The site addressed here, on the bacterial outer membrane protein P6, poses a mixed chemical problem. Hydrophobic side chains lie between an exposed loop and charged helical surfaces, so a binder has to cover nonpolar groups without stranding the polar ones nearby. All structures and changes in binding described here are computed; none is measured in the laboratory.

The target sequence is: MSERYGPTLAVQPSRPSAYILYFETGGNVLTAESTVALKALRTEIAERPASEVLVIGHTDRVGSVDGNDKLSLKRAELIRGVLIESGVDAGKLETIGRGERDPLVPTADEVDEPRNRRVEINVR

The starting nanobody is: QVQLQESGGGLVQAGGSLRLSCAASGSSSRIFEAGWYRQAPGKQREFVAISITELIFLAGSVKGRFTISRDNAKNTVYLQMNSLEPEDTAVYYCNVEVNNQQYWGQGTQVTVSA

In silico complex, binder last:
């Protein structure tokens, strides 16, 4: 029983879920362990309708700020495409590229950091 | 019904290269997910490489040595295998998802000799 959000019995607000997918350097290659997170995300999408999905792309600090802005948005857009093919209504998806400006692990400039090469997916 | 035809396997010496191909044919030709899996004798099938749209996943054991690619015009998925090691010896299977259904190839043998 949850009293915080006072859900209706028929249509309760979904609890937010967060997923992180990690990328190899410079491109569209996900790490092997990200297959688990992507499968879990696709399973959640199949099991319940999402009211809103936010996809946020990030990079490490290797390369230019402008290049990383473009790369982060491209990563988010690639995940958006997978989510649409998995059944998410395009009207419920938002994509944002943050480049290198929101690191999970702060680093100096030009430091390769796998934990920052990521896409965060928030499902509501 | 989608049918898959794998080719390109064989015997190669360690350090060598092979390129596997998987051609899909049938009533629907758009491939959403494509991948390569392998199974060595006495082991469970394991993923090698997966492509979903332009996203790529590689098993850690093949990262830096194997590359997956597609030619959507030919409905063909490729696995380029470089710097092969005896531990890569296995039957390699193509798997694709078309119209929300999974299809498997019959497998092609790759044998890497020392």
């Amino acid at each position: 029983m949850s009293e915080r959000y006072g859900p209706t019995l028929a249509v309760q607000p979904s609890r937010p879920s967060a997923y992180i997918l990690y990328f190899e350097t410079g491109g569209n290659v996900l790490t092997a362990e990200s297959t688990v997170a992507l499968k879990a995300l696709r399973t959640e999408i199949a099991e319940r309708p999402a009211s809103e999905v936010l996809v946020i792309g990030h990079t490490d600090r290797v390369g230019s700020v402008d290049g990383n802005d473009k790369l982060s948005l491209k990563r988010a857009e690639l995940i958006r495409g997978v989510l649409i093919e998995s059944g998410v209504d395009a009207g419920k998806l938002e994509t944002i590229g943050r480049g290198e400006r929101d690191p999970l692990v702060p680093t100096a400039d030009e430091v390769d950091e796998p934990r920052n090469r990521r896409v965060e997916i928030n499902v509501r | 019904q989608v049918q898959l035809q794998e080719s390109g396997g064989g015997l190669v010496q360690a350090g060598g290269s092979l390129r596997l191909s998987c051609a899909a044919s049938g009533s629907s030709s758009r491939i959403f997910e494509a991948g390569w899996y392998r199974q060595a004798p006495g082991k469970q099938r394991e993923f090698v490489a997966i492509s979903i749209t332009e996203l790529i996943f590689l098993a850690g054991s093949v990262k830096g040595r194997f590359t997956i690619s597609r030619d959507n015009a030919k409905n063909t998925v490729y696995l380029q295998m470089n710097s092969l090691e005896p531990e890569d010896t296995a039957v390699y299977y193509c798997n694709v998802e078309v119209n929300n259904q999974q299809y498997w190839g019959q497998g092609t043998q790759v044998t890497v000799s020392a």

Numbering is sequential along each chain, with no antibody scheme. Initially, the binder's CDR2 lies along target loop residues N28 to L30, with binder L55 against target F23, L30, L78, I79 and V82. Salt bridges join binder R30 to target E85, binder E33 and E97 to target R42, and binder K63 to target E24. Each design edits the running best, at first the starting nanobody.

## Design 1: position 58

L58→Y, in CDR2, has essentially no predicted effect. Leucine grazes target V29, L30 and A32, whereas tyrosine rests against V29. The ring seems to be accommodated without adding much, and the edit is not kept.

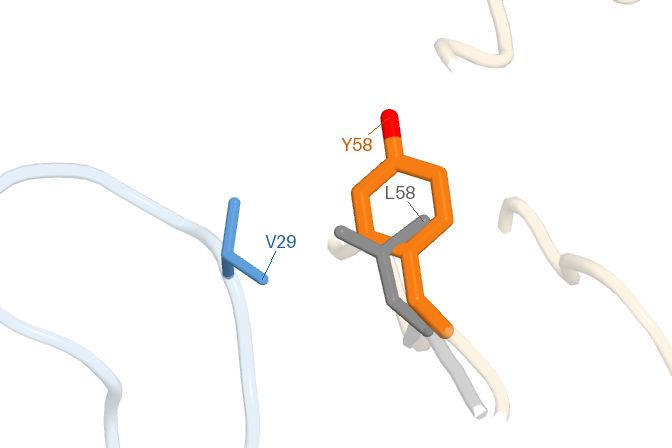
L58→Y beside target V29, with the old side chain in gray, the new one in orange and target residues in blue. In every panel, a dashed line is a polar contact in that particular model; some don't hold up in repeat predictions, and the text doesn't count them.

## Design 2: positions 50, 54 and 56

I50→T + E54→V + I56→L, all in CDR2, gives a far better predicted binder. Threonine brushes target T35, where isoleucine had no steady partner. V54 loses glutamate's contact with target L78 but keeps the backbone hydrogen bond to N28. L56 preserves the backbone pairing with target N28 and L30 and adds packing against N28.

Elsewhere, binder I52 moves from target V82 to L38, and binder E33 loses its salt bridge. Removing a charge beside hydrophobic L78 may help, but no edit can be credited alone. This becomes the running best.

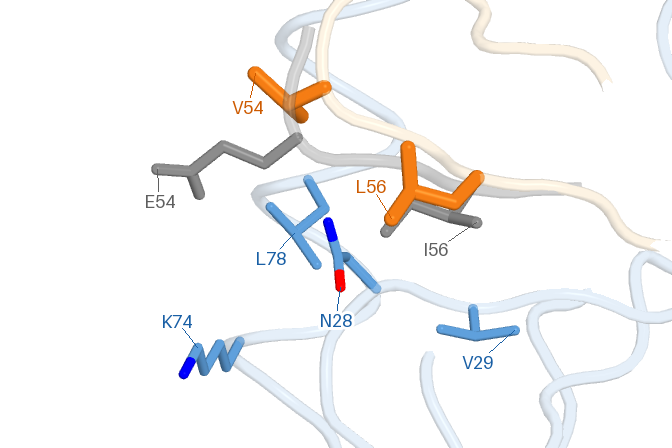
I56→L and E54→V with target N28, V29, K74 and L78.

## Design 3: positions 57, 59 and 97

The predicted effect of F57→S + A59→K + E97→K is strongly negative, and no reliable placement emerges. The edits remove a CDR2 ring lying against target L30, S34 and T35, put lysine near target A32, and reverse the CDR3 charge paired with target R42. Any of these could contribute.

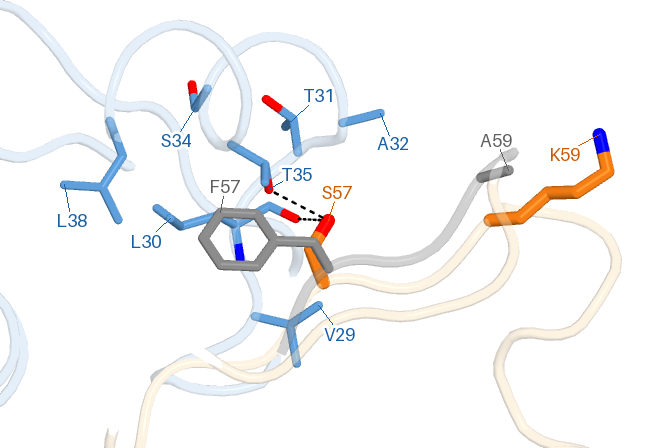
F57→S and A59→K with target L30, A32, S34 and T35.

## Design 4: position 100

N100→G, in CDR3, leaves predicted binding about the same. Asparagine's hydrogen bond to target R42 disappears and nothing replaces it. That bond appears dispensable, perhaps because binder E97 already pairs with the arginine. The running best stands.

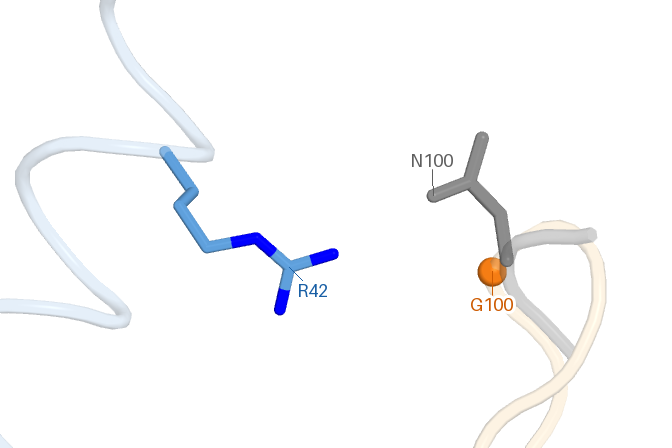
N100→G next to target R42.

## Design 5: positions 30, 57 and 58

R30→K + F57→D + L58→Y is a much poorer predicted binder, with no trustworthy model of the complex. Lysine retains the CDR1 charge facing target E85, and Y58 was tolerated earlier. Replacing a ring with a carboxylate beside target L30 is therefore a plausible, though unisolated, cause.

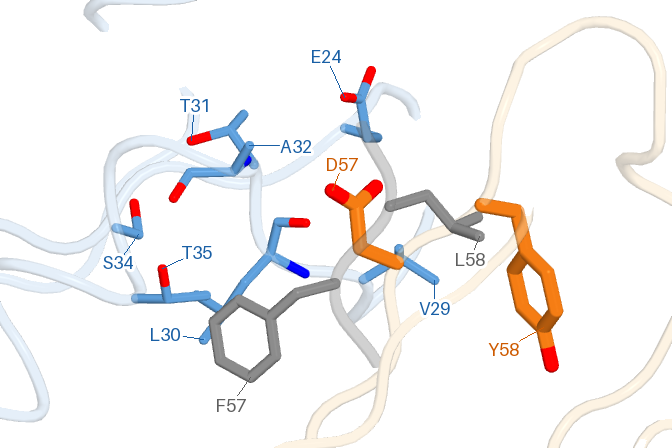
F57→D and L58→Y with target V29, L30, S34 and T35.

## Design 6: positions 50, 54, 56 and 57

T50→I + V54→I + L56→P + F57→M has a large negative predicted effect, leaving the binder's position uncertain. Proline lacks an amide hydrogen, so it could disrupt the backbone pairing of position 56 with target N28 and L30. The accompanying CDR2 edits prevent a firm attribution.

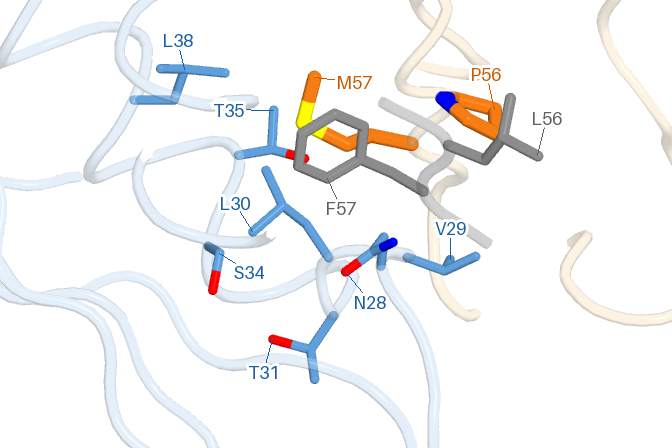
F57→M and L56→P with target N28, V29, L30 and T35.

## Design 7: positions 50, 53, 56 and 97

With T50→I + T53→V + L56→M + E97→Q, the predicted effect is again strongly negative. No dependable pose is found. Despite modest changes in size, the edits remove hydroxyls near target T35 and E85, alter the side chain against V29, and neutralize a partner of R42.

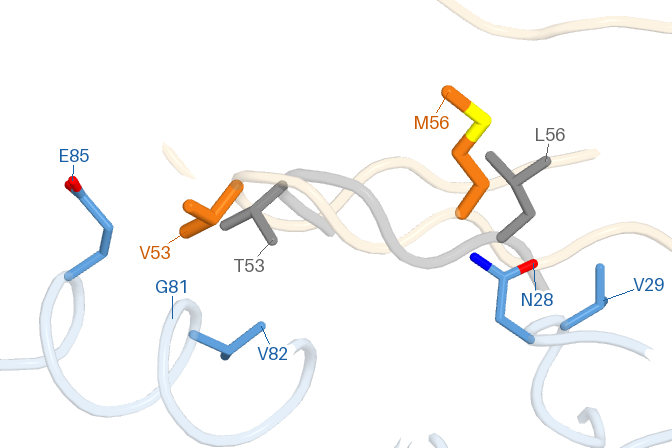
L56→M and T53→V with target N28, V29, V82 and E85.

## Design 8: positions 32, 33, 53 and 97

F32→Y + E33→D + T53→W + E97→Q makes a far poorer predicted binder that cannot be placed reliably. Binder F32 and T53 both lay against target E85, so enlarging them may crowd that helix. Glutamine also gives up the charge that paired with target R42.

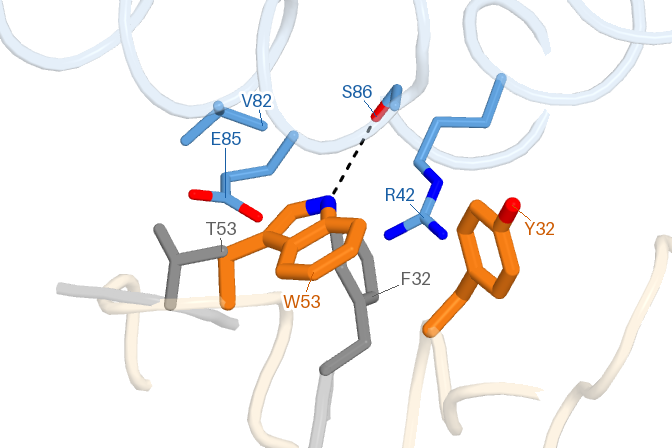
F32→Y and T53→W with target R42, V82, E85 and S86.

## Design 9: position 57

For F57→G, the predicted effect is large and negative. The ring's packing against target L30, S34 and T35 gives way to faint contact with V29, L30 and T35. Binder L55 gains target F23 and N28 but loses I79. In this background, the ring seems to provide coverage that the rearrangement cannot replace.

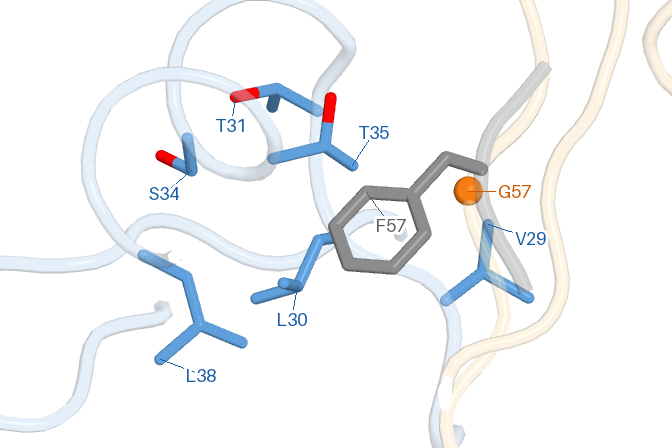
F57→G with target V29, L30, S34 and T35.

## Design 10: positions 32, 50, 53 and 57

F32→Y + T50→I + T53→G + F57→K yields a much poorer predicted binder, without a credible pose. Lysine brings charge to the ring's place beside target L30, while the other edits alter contacts with target T35, R42, V82 and E85. Their contributions cannot be separated.

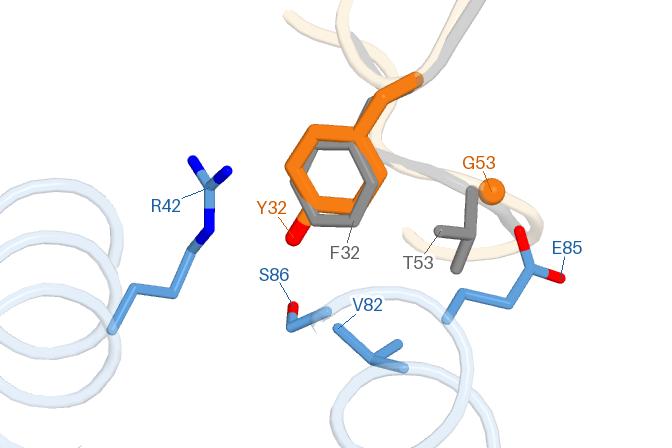
F32→Y and T53→G, laid onto the earlier design's pose, with target R42, V82, E85 and S86.

## Design 11: positions 33, 57, 58 and 100

The predicted effect of E33→Q + F57→G + L58→Y + N100→G is positive. Q33 loses a slight touch with target K39, and G100 gives up the bond to target R42. G57 only skims the surface, while Y58 lies against target V29 and binder T50 settles onto T35.

F57→G was costly alone, and the edits at 58 and 100 were each neutral, so the effects appear to depend on context. Tyrosine may compensate for the missing ring, or the previously untested Q33 may matter; the contacts do not decide. All four edits enter the running best.

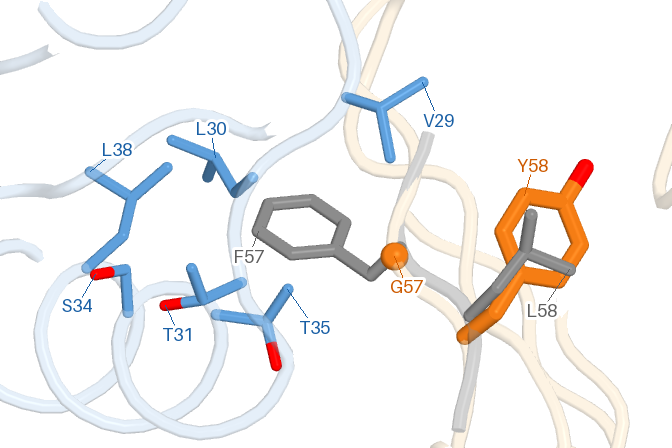
F57→G and L58→Y with target V29, L30, S34 and T35.

## Design 12: positions 32, 55 and 56

F32→L + L55→E + L56→F is a far poorer predicted binder, and its placement is unresolved. Binder L55 had nestled among target F23, L30, L78 and V82. Burying glutamate there should be expensive, although the other edits may also contribute.

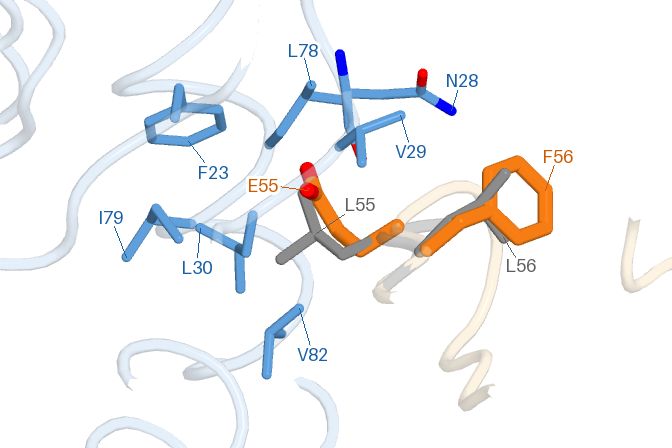
L55→E and L56→F, laid onto the earlier design's pose, with target F23, N28, L30, L78 and V82.

## Design 13: position 50

T50→S has a strongly negative predicted effect. Serine keeps the hydroxyl but only grazes target T35, and binder T53 loses contact with target V82. Threonine's methyl group probably helps seat CDR2 against the helix.

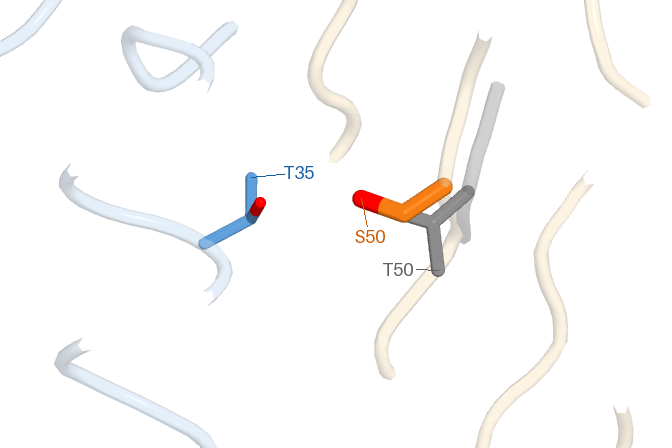
T50→S beside target T35.

## Design 14: positions 52, 56, 58 and 97

I52→L + L56→F + Y58→H + E97→Q produces a much poorer predicted binder with no convincing complex. The edits reshape side chains at target L38, V82 and the N28 loop, and remove a charge facing R42. Every design containing E97→Q has fared badly, but none tests it alone.

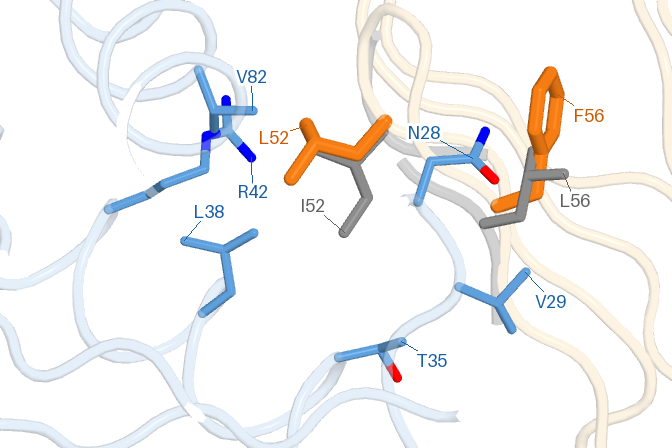
I52→L and L56→F, laid onto the earlier design's pose, with target N28, V29, L38 and V82.

## Design 15: positions 32, 55 and 58

For F32→L + L55→Y + Y58→V, the predicted effect is heavily negative. The pose shifts: Y55 hydrogen bonds to the target L30 backbone and reaches L38, but loses F23 and V82. Binder V54 and L56 lose their backbone bonds to target N28, L32 loses target E85, and V58 has no steady partner. Tyrosine may be too large for the hydrophobic patch, though it is not tested separately.

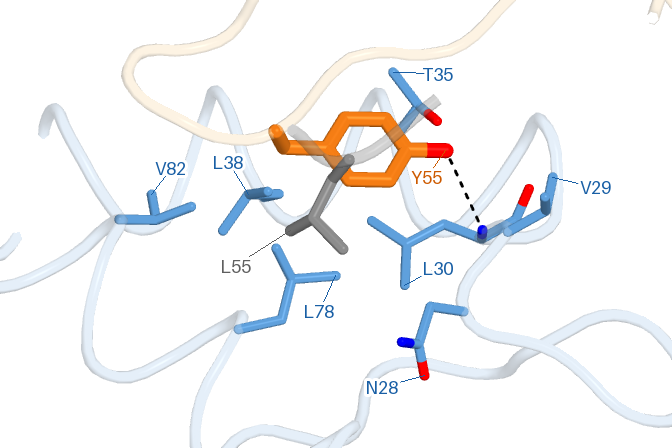
L55→Y with target N28, L30, L38, L78 and V82.

## Design 16: position 53

T53→G gives a better predicted binder. Threonine's contacts with target V82 and E85 vanish, yet binder Q33 and T50 now meet target K39, with T50 forming a hydrogen bond. Glycine's small size or backbone freedom may let CDR2 settle toward that helix. The edit joins the running best.

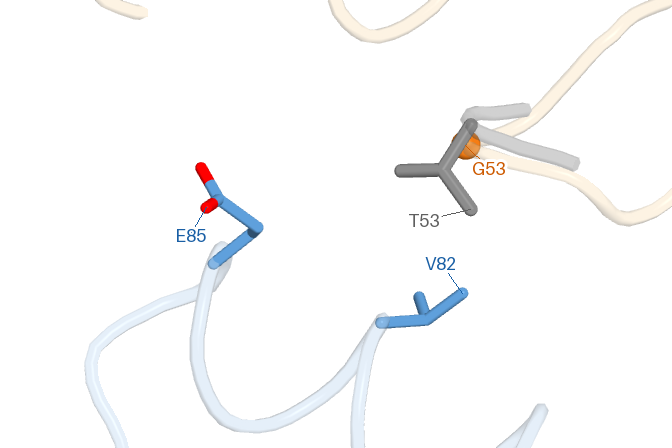
T53→G beside target V82 and E85.

## Design 17: positions 32, 33 and 50

The predicted effect of F32→Y + Q33→E + T50→I is negative. Tyrosine keeps phenylalanine's contacts, and E33 forms salt bridges with target K39 and R42, where glutamine hydrogen bonded to R42. However, I50 cannot hydrogen bond to K39, binder I52 loses target T35 and K39, and binder Y58 loses V29. The new charge pairs apparently fail to offset these losses.

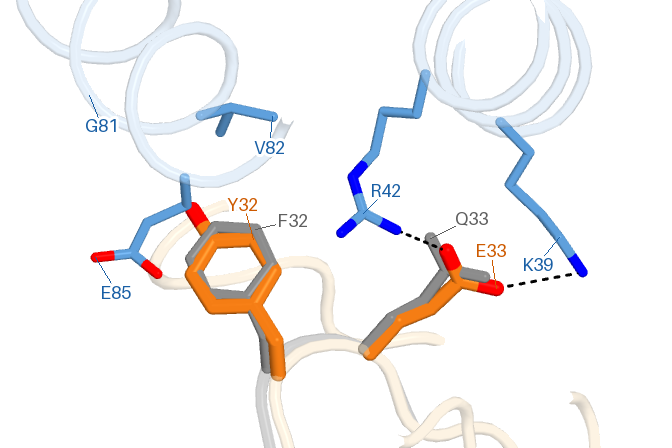
F32→Y and Q33→E with target K39, R42, V82 and E85.

## Design 18: positions 32, 52, 55 and 56

F32→S + I52→N + L55→I + L56→F is a far poorer predicted binder, lacking any reliable pose. Small polar groups replace hydrophobic ones against target V82 and L38, while the residues along the N28 loop change shape. Lost nonpolar packing is a likely contributor.

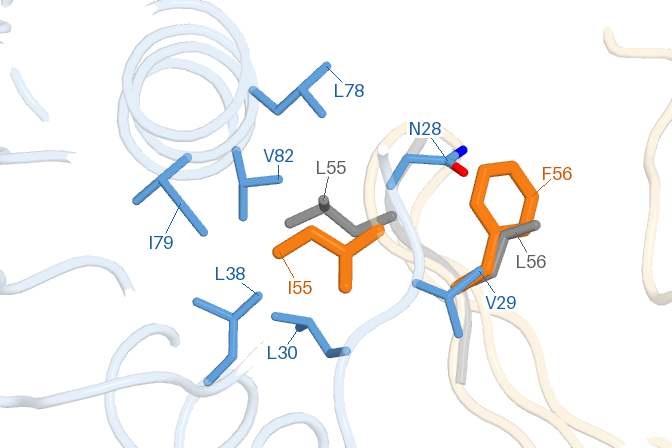
L55→I and L56→F, laid onto the earlier design's pose, with target N28, L30, L78 and V82.

## What the predictions favor

The best overall is design 16, a far better predicted binder than the start, with a confidently modelled interface. It carries E33→Q + I50→T + T53→G + E54→V + I56→L + F57→G + L58→Y + N100→G.

Its sequence is: QVQLQESGGGLVQAGGSLRLSCAASGSSSRIFQAGWYRQAPGKQREFVATSIGVLLGYAGSVKGRFTISRDNAKNTVYLQMNSLEPEDTAVYYCNVEVNGQQYWGQGTQVTVSA

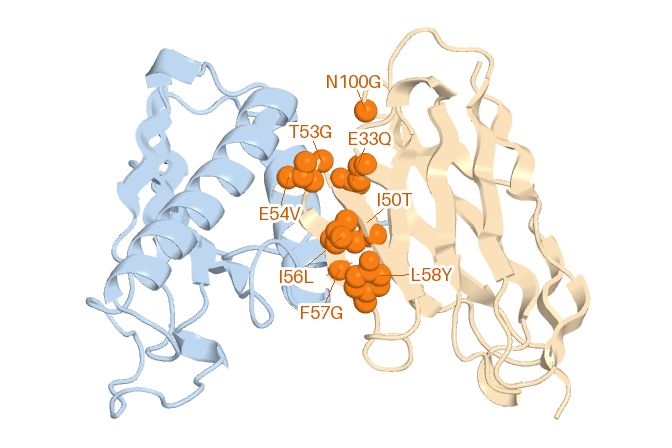
The final complex, with the target in pale blue, the binder in pale orange and side chains that differ from the start as orange spheres.

The predictions favor a CDR2 whose backbone, at V54 and L56, hydrogen bonds to the target's N28 to L30 loop. Medium aliphatic side chains accompany it: binder L55 among target F23, L30, L78 and V82, and binder I52 against L38. Binder F32 covers target R42, V82 and E85, and Y58 rests on V29. Around the edge, binder R30, K63 and E97 complement target E85, E24 and R42, while neutral Q33 hydrogen bonds to R42.

Single edits give the clearest guidance. Position 50 favors threonine over serine, and in the final model it both packs against target T35 and bonds to K39. Position 53 favors glycine over threonine in the later background. Position 57 needs care, since losing its ring is tolerated only alongside other edits.

Combined edits argue, less decisively, against charge or bulk at 55, proline or phenylalanine at 56, charge at 57, and loss of the acid at 97. Extra polar contacts are not favored when they come with poorer seating of CDR2.